Side-chain replacements in a minibinder against a GNAT family acetyltransferase

The target is a GNAT family acetyltransferase from Eubacteriales, possibly a single domain of the protein.

Target sequence: MRFADVGEENLSAAGYVHSESWKESHKGFCSAEFVARHTPQAQTEYLRREMAAGKRIYMLLDPHPVGIVSVWGGLIENLYVLPREQNRGYGTALLDYAVRHCEGTPTLWILNINQGAYRLYTRKGFQETGNRRQLNAQLSEIELARYGKNKEETQCGV

Starting binder, a 73-residue minibinder: MDILDMSKEELKEYLREEIGIDEDLIEQYEPISANRKERRKLKEFVEKNGSKEAVSNVIIEMVFYYRTFDRRN

A model of the two together, with the target as the first chain:
């Protein structure tokens, strides 16, 4: 498997991955009409605006596109794996790649109901920062960060 | 008072005190509240079903829409 930077030549593939994955992750609590508006074309334009704002987007291929992730400074966003490619280690690979590209402390937000994401991130050393946004009685956004040496040792001896 | 005619501060207080919407959600809705079309949608929904849960869910979708689609239009 390999990683590629997302740019105009592969942006529509990234938009497709985002659309399929976003719709699957939100259909349990958003209306069907609202979910359906997240078409591949809409998400392609969304990702184009995100890149124009300075976010870097990466794509994982094995051998075709299977997932994406975006990084903006230390912030990881839009970590998505196509629904039918899940549970094959791609989420871990995308997260590890995003962490290596973060500036400073890697951080991200998840919905509290996304147990799979919570397990992945905590297994990879992310912890709750204590920042949270309550949206309704059952739904909140939780900030996680990976403190400490996100990589390893500094190569200091010569 | 009509939701369309409220100031931003009046609308935040209305959502907090009359409906019971969580403060964090109100803060995320505030930038959207300047959009009259979205305010009209909220007003129509509240008139139909003004429960805390129903209004919260509509506002959550508005916030998610703003993040994805309507950033400057």
């Amino acid at each position: 498997m390999r990683f590629a930077d997302v740019g105009e030549e592969n942006l529509s593939a990234a938009g497709y991955v985002h659309s399929e994955s976003w719709k699957e992750s939100h259909k349990g609590f958003c209306s069907a009409e609202f979910v359906a508006r997240h078409t591949p074309q809409a998400q392609t334009e969304y990702l184009r605006r995100e890149m124009a704002a300075g976010k870097r987007i990466y794509m994982l291929l094995d051998p075709h596109p299977v997932g994406i992730v975006s990084v903006w400074g230390g912030l990881i966003e839009n970590l998505y794996v196509l629904p039918r490619e899940q549970n094959r280690g791609y989420g871990t690979a995308l997260l590890d790649y995003a962490v290596r590209h973060c500036e400073g402390t890697p951080t991200l937000w998840i919905l509290n109901i996304n147990q799979g994401a919570y397990r992945l991130y905590t297994r990879k050393g992310f912890q709750e920062t204590g920042n949270r946004r309550q949206l309704n009685a059952q739904l909140s956004e939780i900030e996680l960060a990976r403190y400490g040496k996100n990589k390893e040792e500094t190569q200091c001896g010569v | 008072m009509d939701i369309l005619d409220m100031s931003k501060e009046e609308l935040k207080e209305y959502l907090r005190e009359e409906i019971g919407i969580d403060e964090d959600l109100i803060e995320q809705y505030e930038p959207i509240s300047a959009n009259r079309k979205e305010r009209r949608k909220l007003k129509e929904f509240v008139e139909k079903n003004g429960s805390k849960e129903a209004v919260s869910n509509v506002i959550i979708e508005m916030v998610f829409y703003y993040r994805t689609f309507d950033r400057r239009n």

Every structure and outcome here is a computed prediction, and none comes from a laboratory measurement.

The first candidate carries Glu61Leu and Tyr65Phe, and it is predicted to bind far less avidly than the starting binder, which serves as the working design. Both positions lie in binder helix 4 and rest against target Phe34, and Glu61 also hydrogen bonds to target Ser31, including its backbone. A leucine side chain cannot make those bonds, and phenylalanine lacks the tyrosine hydroxyl. No reliable complex emerges, and the effects of the two replacements cannot be separated.

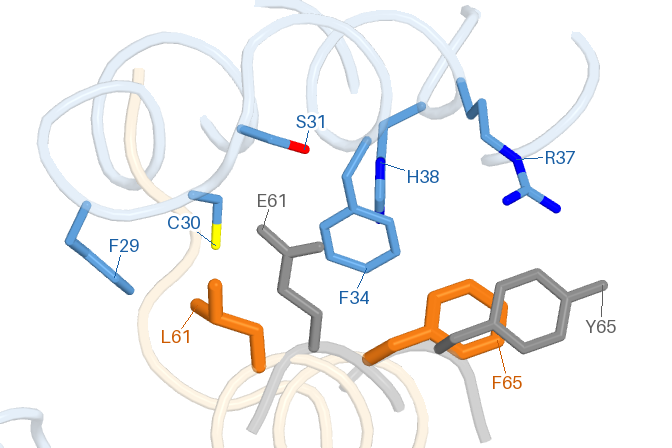
Glu61Leu and Tyr65Phe laid onto the earlier pose near target Ser31 and Phe34, with old side chains gray, new ones orange and target residues blue. Each close-up shows one of several predicted models, with close polar atoms joined by dashes; the text counts only contacts that most of the models share.

With Leu25Pro and Ile60Ser, the binder may well bind much more weakly, and the prediction settles on no clear arrangement. In the working design, Leu25 in helix 2 and Ile60 in helix 4 both lean on target Leu135, with Ile60 also reaching target Asn136 and Leu139. Proline tends to disrupt a helix, while serine is too small and polar to stand in for isoleucine. Either could spoil this hydrophobic cluster.

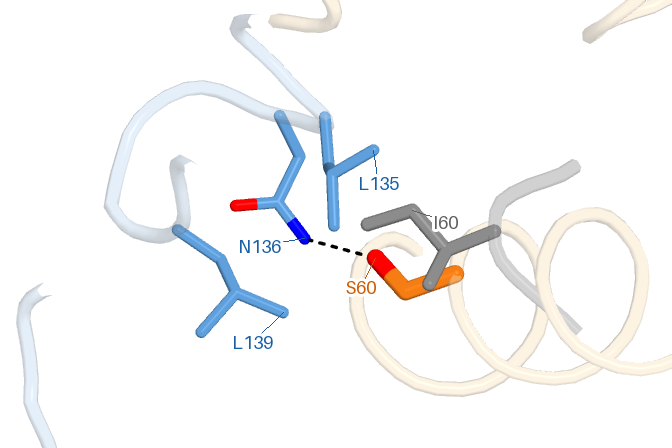
Ile60Ser beside target Leu135, Asn136 and Leu139.

Asp24Asn with Phe69Ser, placed in the working design, seems strongly unfavorable to predicted binding. Binder Asp24, in helix 2, lies against target Arg133 and Gln134 and hydrogen bonds to the Gln134 backbone. Binder Phe69, in helix 4, covers target His38 and Ala42. The candidate gives up a negative charge at one site and a large ring at the other, and without a trustworthy model of the complex we cannot tell which matters more.

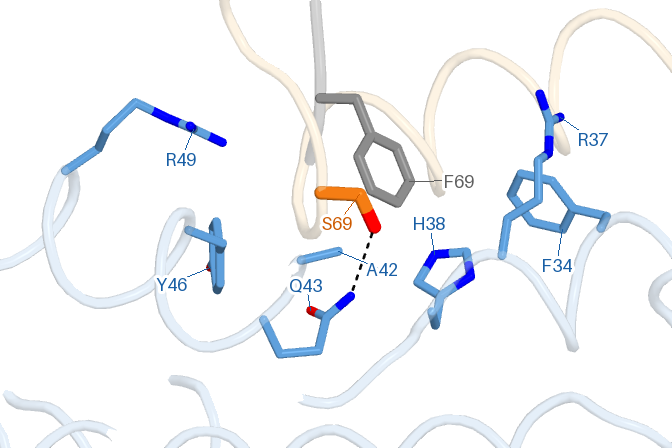
Phe69Ser among target residues including His38, Ala42 and Arg49.

If you make Phe69Leu alone, predicted binding stays about where it is. Leucine keeps the contact with target His38 and loses the one with Ala42, while its backbone gains a hydrogen bond to target Arg49. Next door, binder Thr68 picks up a hydrogen bond to His38. An aromatic ring thus appears unnecessary here if a sizeable hydrophobic group takes its place. With no advantage from the swap, the working design keeps Phe69.

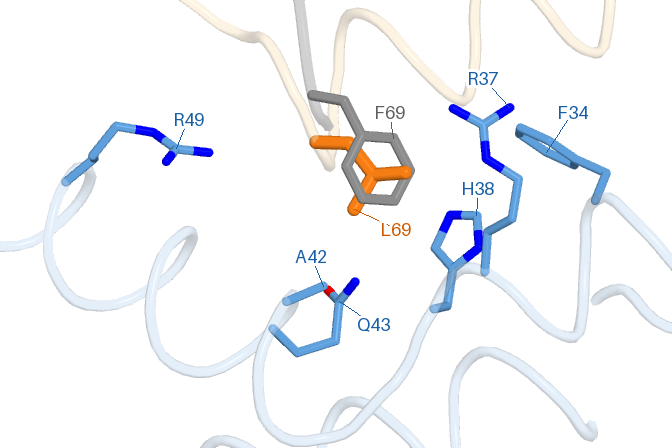
Phe69Leu with target His38, Ala42 and Arg49 nearby.

The candidate bearing Phe64Met underperforms the working design in the prediction. Binder Phe64 projects from helix 4 into a pocket formed by target His26, Phe29, Cys30, Phe34 and Leu135. Methionine is also hydrophobic, but it is flexible and has no flat face to present to the surrounding rings. The candidate has no dependable placement on the target, which suggests that this pocket selects for shape as well as hydrophobicity.

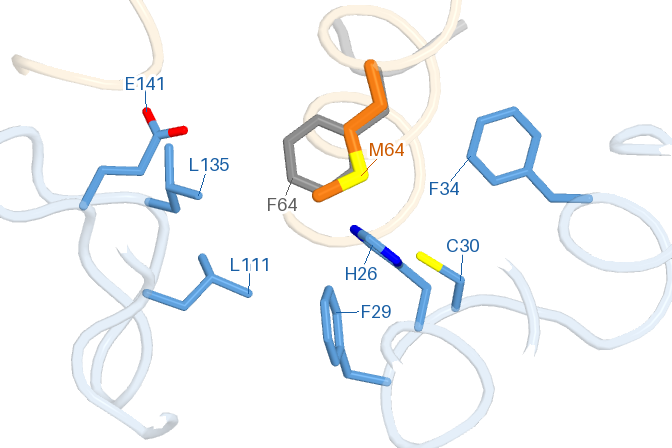
Phe64Met amid target His26, Phe29, Cys30, Phe34 and Leu135.

As for Gln28Leu, predicted binding improves greatly. This helix 2 position lies against target Arg133 both before and after, so the contacts alone do not explain the gain. Arginine does have a hydrocarbon stretch beneath its charged tip, and leucine may cover it better than glutamine can, without burying a polar amide. Leucine also favors helix formation. This candidate becomes the working design.

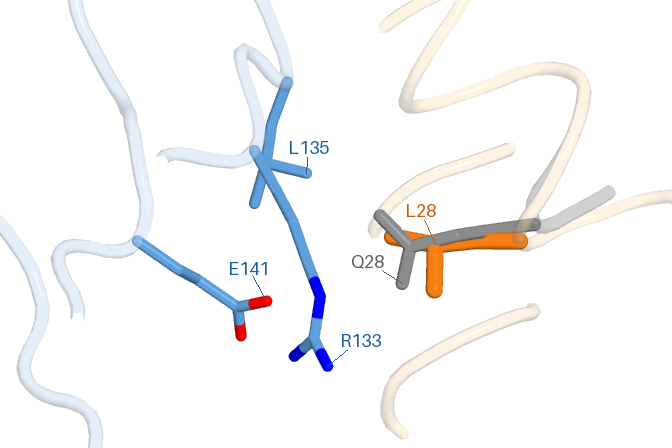
Gln28Leu next to target Arg133, Leu135 and Glu141.

The binder with Asp24Glu should, by prediction, bind far less avidly than the new working design. Glutamate still touches target Arg133, but both the packing against target Gln134 and the hydrogen bond to its backbone disappear. Since the charge is unchanged, the likely problem is length: one extra methylene carries the carboxylate beyond the spot where aspartate fits. Asp24 stays.

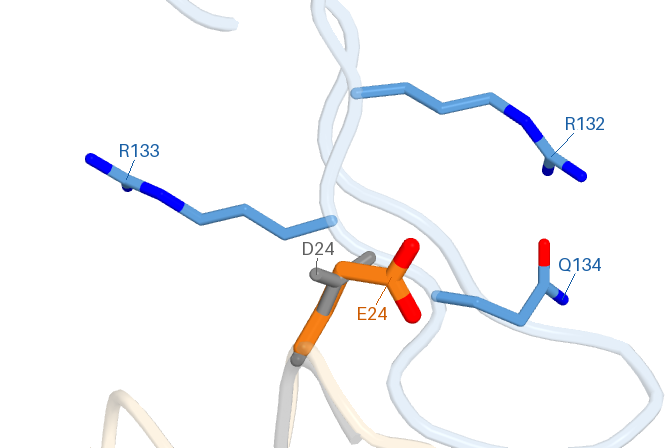
Asp24Glu alongside target Arg132, Arg133 and Gln134.

With Phe64Pro, the binder is expected to hold the target much more weakly, and no convincing complex is found. Proline cannot fill the pocket lined by target His26, Phe29 and Phe34, and its missing backbone NH may distort binder helix 4 as well. Taken with the methionine result, this points to a need for the phenylalanine ring.

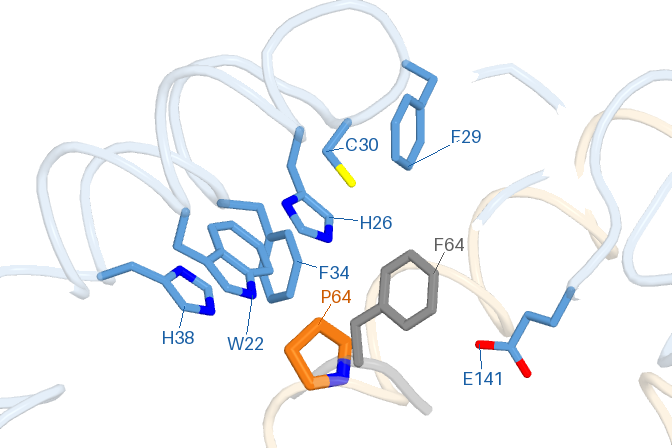
Phe64Pro laid onto the earlier pose, near target His26, Phe29, Cys30 and Phe34.

Leu28Asp appears highly unfavorable to binding in the computed comparison. The aspartate forms a salt bridge with target Arg133, but it also sits close to the like charge of target Glu141. Elsewhere, binder Asp22 gains contact with target Leu135, and the backbone of binder Asp24 hydrogen bonds to Arg133. Repulsion and the loss of leucine's nonpolar surface probably outweigh these additions, so it pays to check a charged residue's neighbors before trying to pair with it. Leu28 is retained.

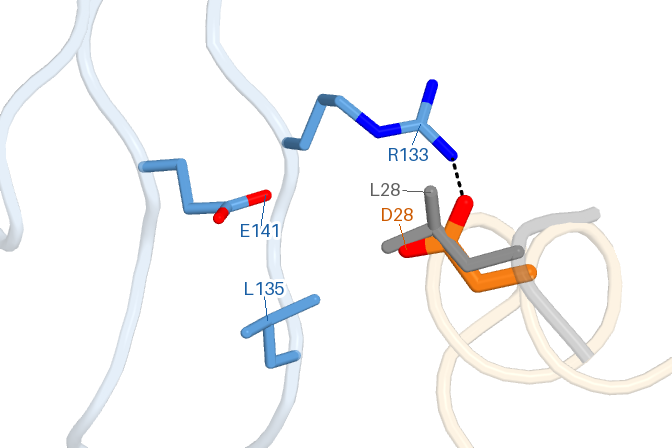
Leu28Asp near target Arg133, Leu135 and Glu141.

Make Asp22Tyr and Glu23Leu together, and predicted binding drops sharply. Binder Asp22 sits in the loop before helix 2 and touches target Gln134, while Glu23, in that helix, has no consistent partner on the target. The pair removes two negative charges and adds hydrophobic bulk, which might affect the binder's own structure. The complex is too uncertain to interpret, and the earlier contacts do not account for so large a loss.

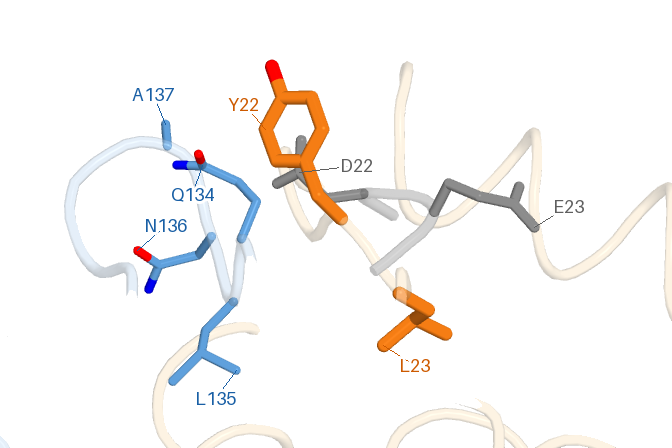
Asp22Tyr and Glu23Leu near target Gln134, Leu135, Asn136 and Ala137.

The candidate bearing Asp22Phe is predicted to outperform the working design. Where aspartate meets only target Gln134, phenylalanine extends to Asn136 and Ala137, following the target chain from a strand into a loop. A broad ring can lie across backbone and the nonpolar parts of polar residues, and this wider coverage plausibly explains the gain. Phe22 joins Leu28 in the working design.

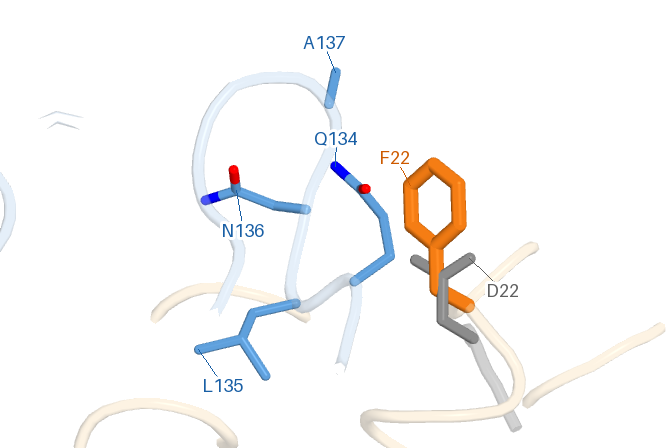
Asp22Phe against target Gln134, Asn136 and Ala137.

When Asp24Glu is tried again, now alongside Phe22, predicted binding suffers, though by a smaller margin than before. Glutamate once more keeps target Arg133 while losing both the contact with target Gln134 and the hydrogen bond to its backbone. Seeing the same loss in two backgrounds strengthens the inference that this position suits a short side chain.

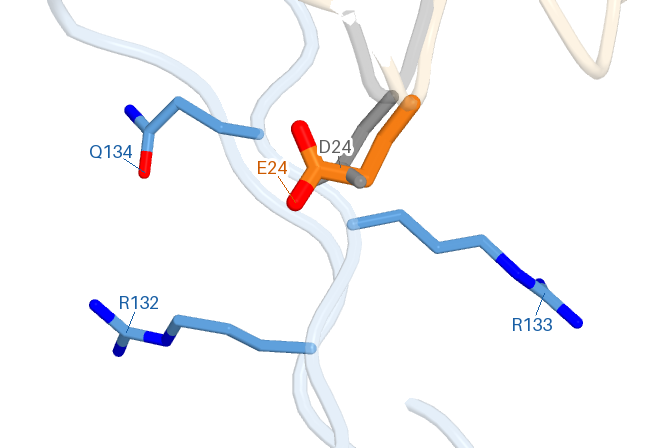
Asp24Glu with target Arg132, Arg133 and Gln134.

The binder with Arg67Trp is expected to bind far less avidly than the working design. Binder Arg67, in helix 4, forms a salt bridge with target Glu141, although it also lies near the positive charge of target Arg133. Tryptophan removes both interactions and only grazes target Tyr46. The salt bridge seems to be worth more than relief from the repulsion, and the large ring finds little to rest on.

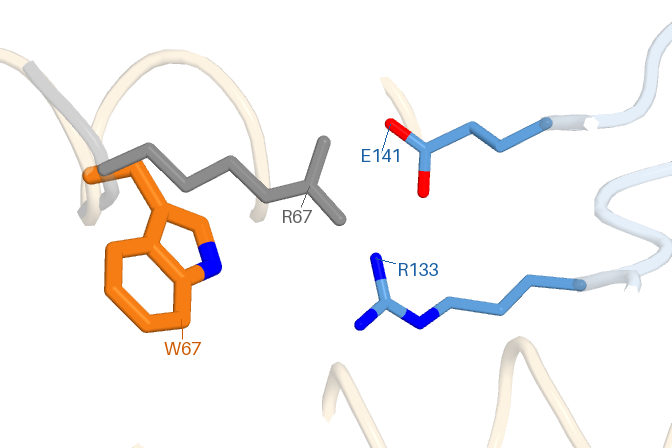
Arg67Trp near target Arg133 and Glu141.

With Ser56Phe and Glu61Leu, modelled binding may well be much weaker. Binder Ser56, in helix 4, only brushes target Leu135 and Asn136, and a phenylalanine there could crowd them. Leu61 again forfeits the hydrogen bonds to target Ser31. No well-defined complex results, so either explanation remains possible.

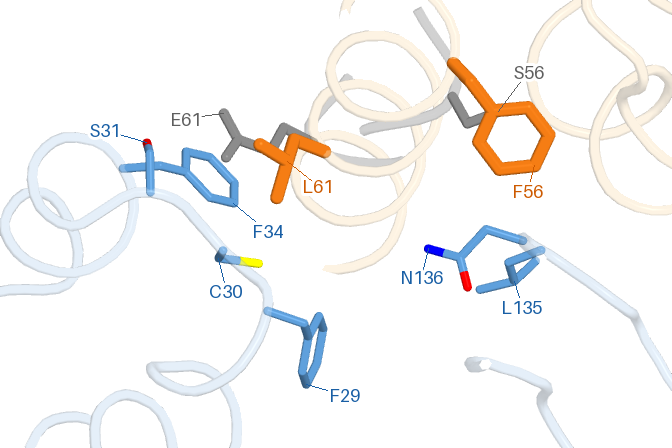
Ser56Phe and Glu61Leu laid onto the earlier pose, near target Ser31, Phe34, Leu135 and Asn136.

Placed in the working design, Ile60Ala looks very unfavorable to predicted binding, and it leaves the binder without a credible position on the target. Alanine suits a helix well, so the likelier cause is the lost bulk against target Leu135, Asn136 and Leu139. Unlike the earlier pairing of Ile60Ser with Leu25Pro, this candidate isolates position 60, and shrinking that side chain is enough to undo the modelled interface.

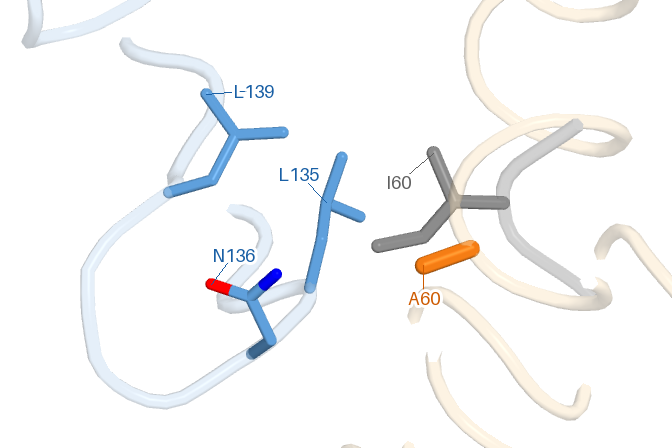
Ile60Ala laid onto the earlier pose beside target Leu135, Asn136 and Leu139.

If you make Ser56Thr and Glu61Ala, computed binding goes down steeply, again with no reliable complex. Threonine adds just a methyl group near target Leu135 and Asn136, whereas alanine removes the carboxylate that engages target Ser31 and most of the side chain that meets target Phe34. Every candidate lacking Glu61 has fared badly, which suggests that it is an anchor, although each also carries a second replacement.

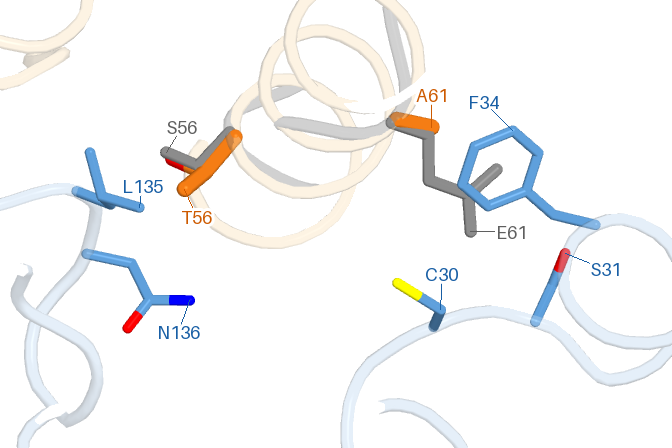
Ser56Thr and Glu61Ala laid onto the earlier pose, near target Ser31, Phe34, Leu135 and Asn136.

The candidate bearing Asp24Ser and Tyr65Gly outperforms the working design in predicted binding. Serine stays against target Arg133 and Gln134, though without aspartate's hydrogen bond to the Gln134 backbone. Tyr65, which by now touches target Arg37 as well as Phe34, gives way to a glycine that scarcely reaches Phe34. Binder Asn73 gains contact with target Ala53, and binder Phe69 leaves target Ala42.

These contacts do not readily explain the improvement, and neither replacement can take the credit alone. They do indicate that the tyrosine ring is dispensable in this setting, and that staying close to Gln134 may matter more at position 24 than charge or the hydrogen bond. Both replacements enter the working design.

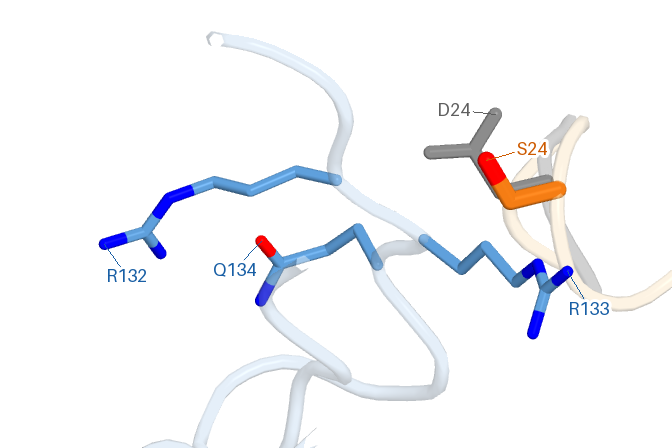
Asp24Ser beside target Arg132, Arg133 and Gln134.

In the case of Phe22Tyr, predicted binding is essentially unaffected. Tyrosine covers the same target residues, Gln134, Asn136 and Ala137, and its hydroxyl adds no hydrogen bond to the target, so the ring seems to do the work. This tolerance hints that the earlier loss with Asp22Tyr and Glu23Leu arose from Leu23 or from the combination, though the background differs. Phe22 remains.

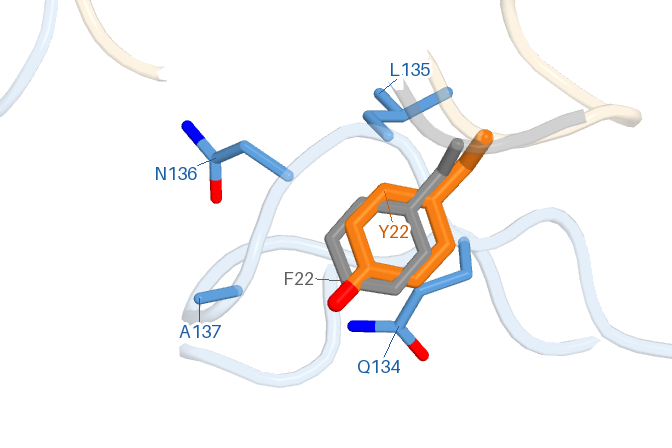
Phe22Tyr against target Gln134, Asn136 and Ala137.

Returning to Phe69Leu, the binder is predicted to bind about as avidly as the working design. Leucine keeps phenylalanine's contacts with target Arg37 and His38 and its backbone hydrogen bond to target Arg49, and it also reaches target Phe34. Binder Thr68 trades packing on His38 for a hydrogen bond to it and gains a backbone hydrogen bond to target Gln43, while binder Asn73 loses target Ala53. The gains and losses apparently balance, and Phe69 is kept.

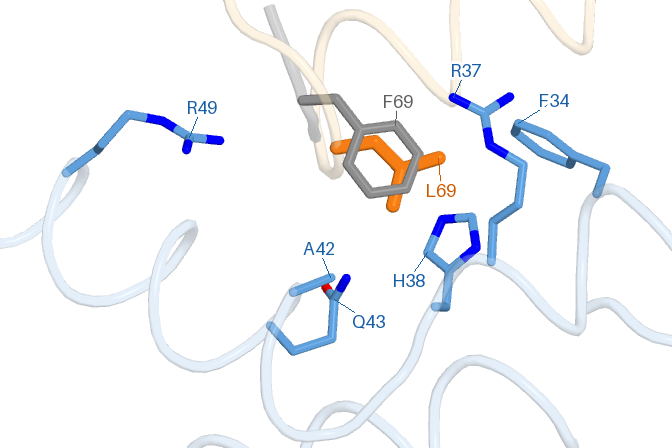
Phe69Leu among target Phe34, Arg37, His38, Gln43 and Arg49.

The best design overall carries Asp22Phe, Asp24Ser, Gln28Leu and Tyr65Gly. It is predicted to bind far better than the starting binder, and its interface is modelled with confidence.

Final sequence: MDILDMSKEELKEYLREEIGIFESLIELYEPISANRKERRKLKEFVEKNGSKEAVSNVIIEMVFGYRTFDRRN

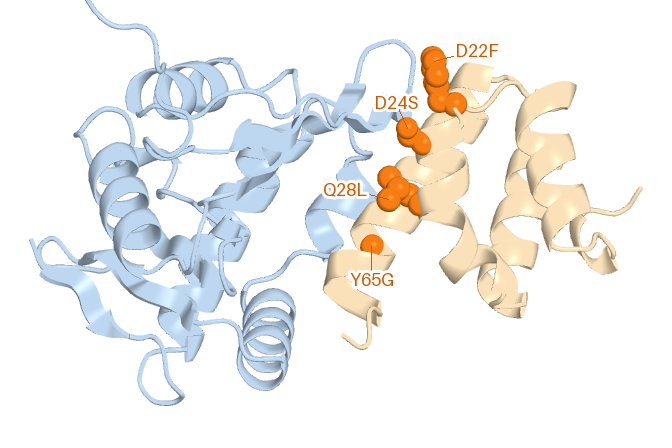
The whole final complex, with the target pale blue, the binder pale orange and the side chains that differ from the start shown as orange spheres.

Against this target, the predictions favor a hydrophobic core on binder helix 4, with Phe64 in the pocket of target His26, Phe29, Cys30, Phe34 and Leu135, and Ile60 against target Leu135 and Leu139. Around that core they favor keeping Arg67 paired with target Glu141 and, on less direct evidence, Glu61 bonded to target Ser31. Binder Leu25 on target Leu135 and binder Asn57 bonded to target Asn136 also persist, though neither is tested alone.

Along the target stretch from Arg133 to Ala137, the predictions favor an aromatic ring at binder position 22, a short side chain such as serine or aspartate at 24, and leucine at 28. Position 69 accepts phenylalanine or leucine against target His38, and position 65 can be glycine, at least alongside Ser24. They disfavor shrinking Ile60, replacing Phe64 with methionine or proline, exchanging Arg67 for tryptophan, lengthening position 24 to glutamate, and putting a negative charge at 28, close to target Glu141.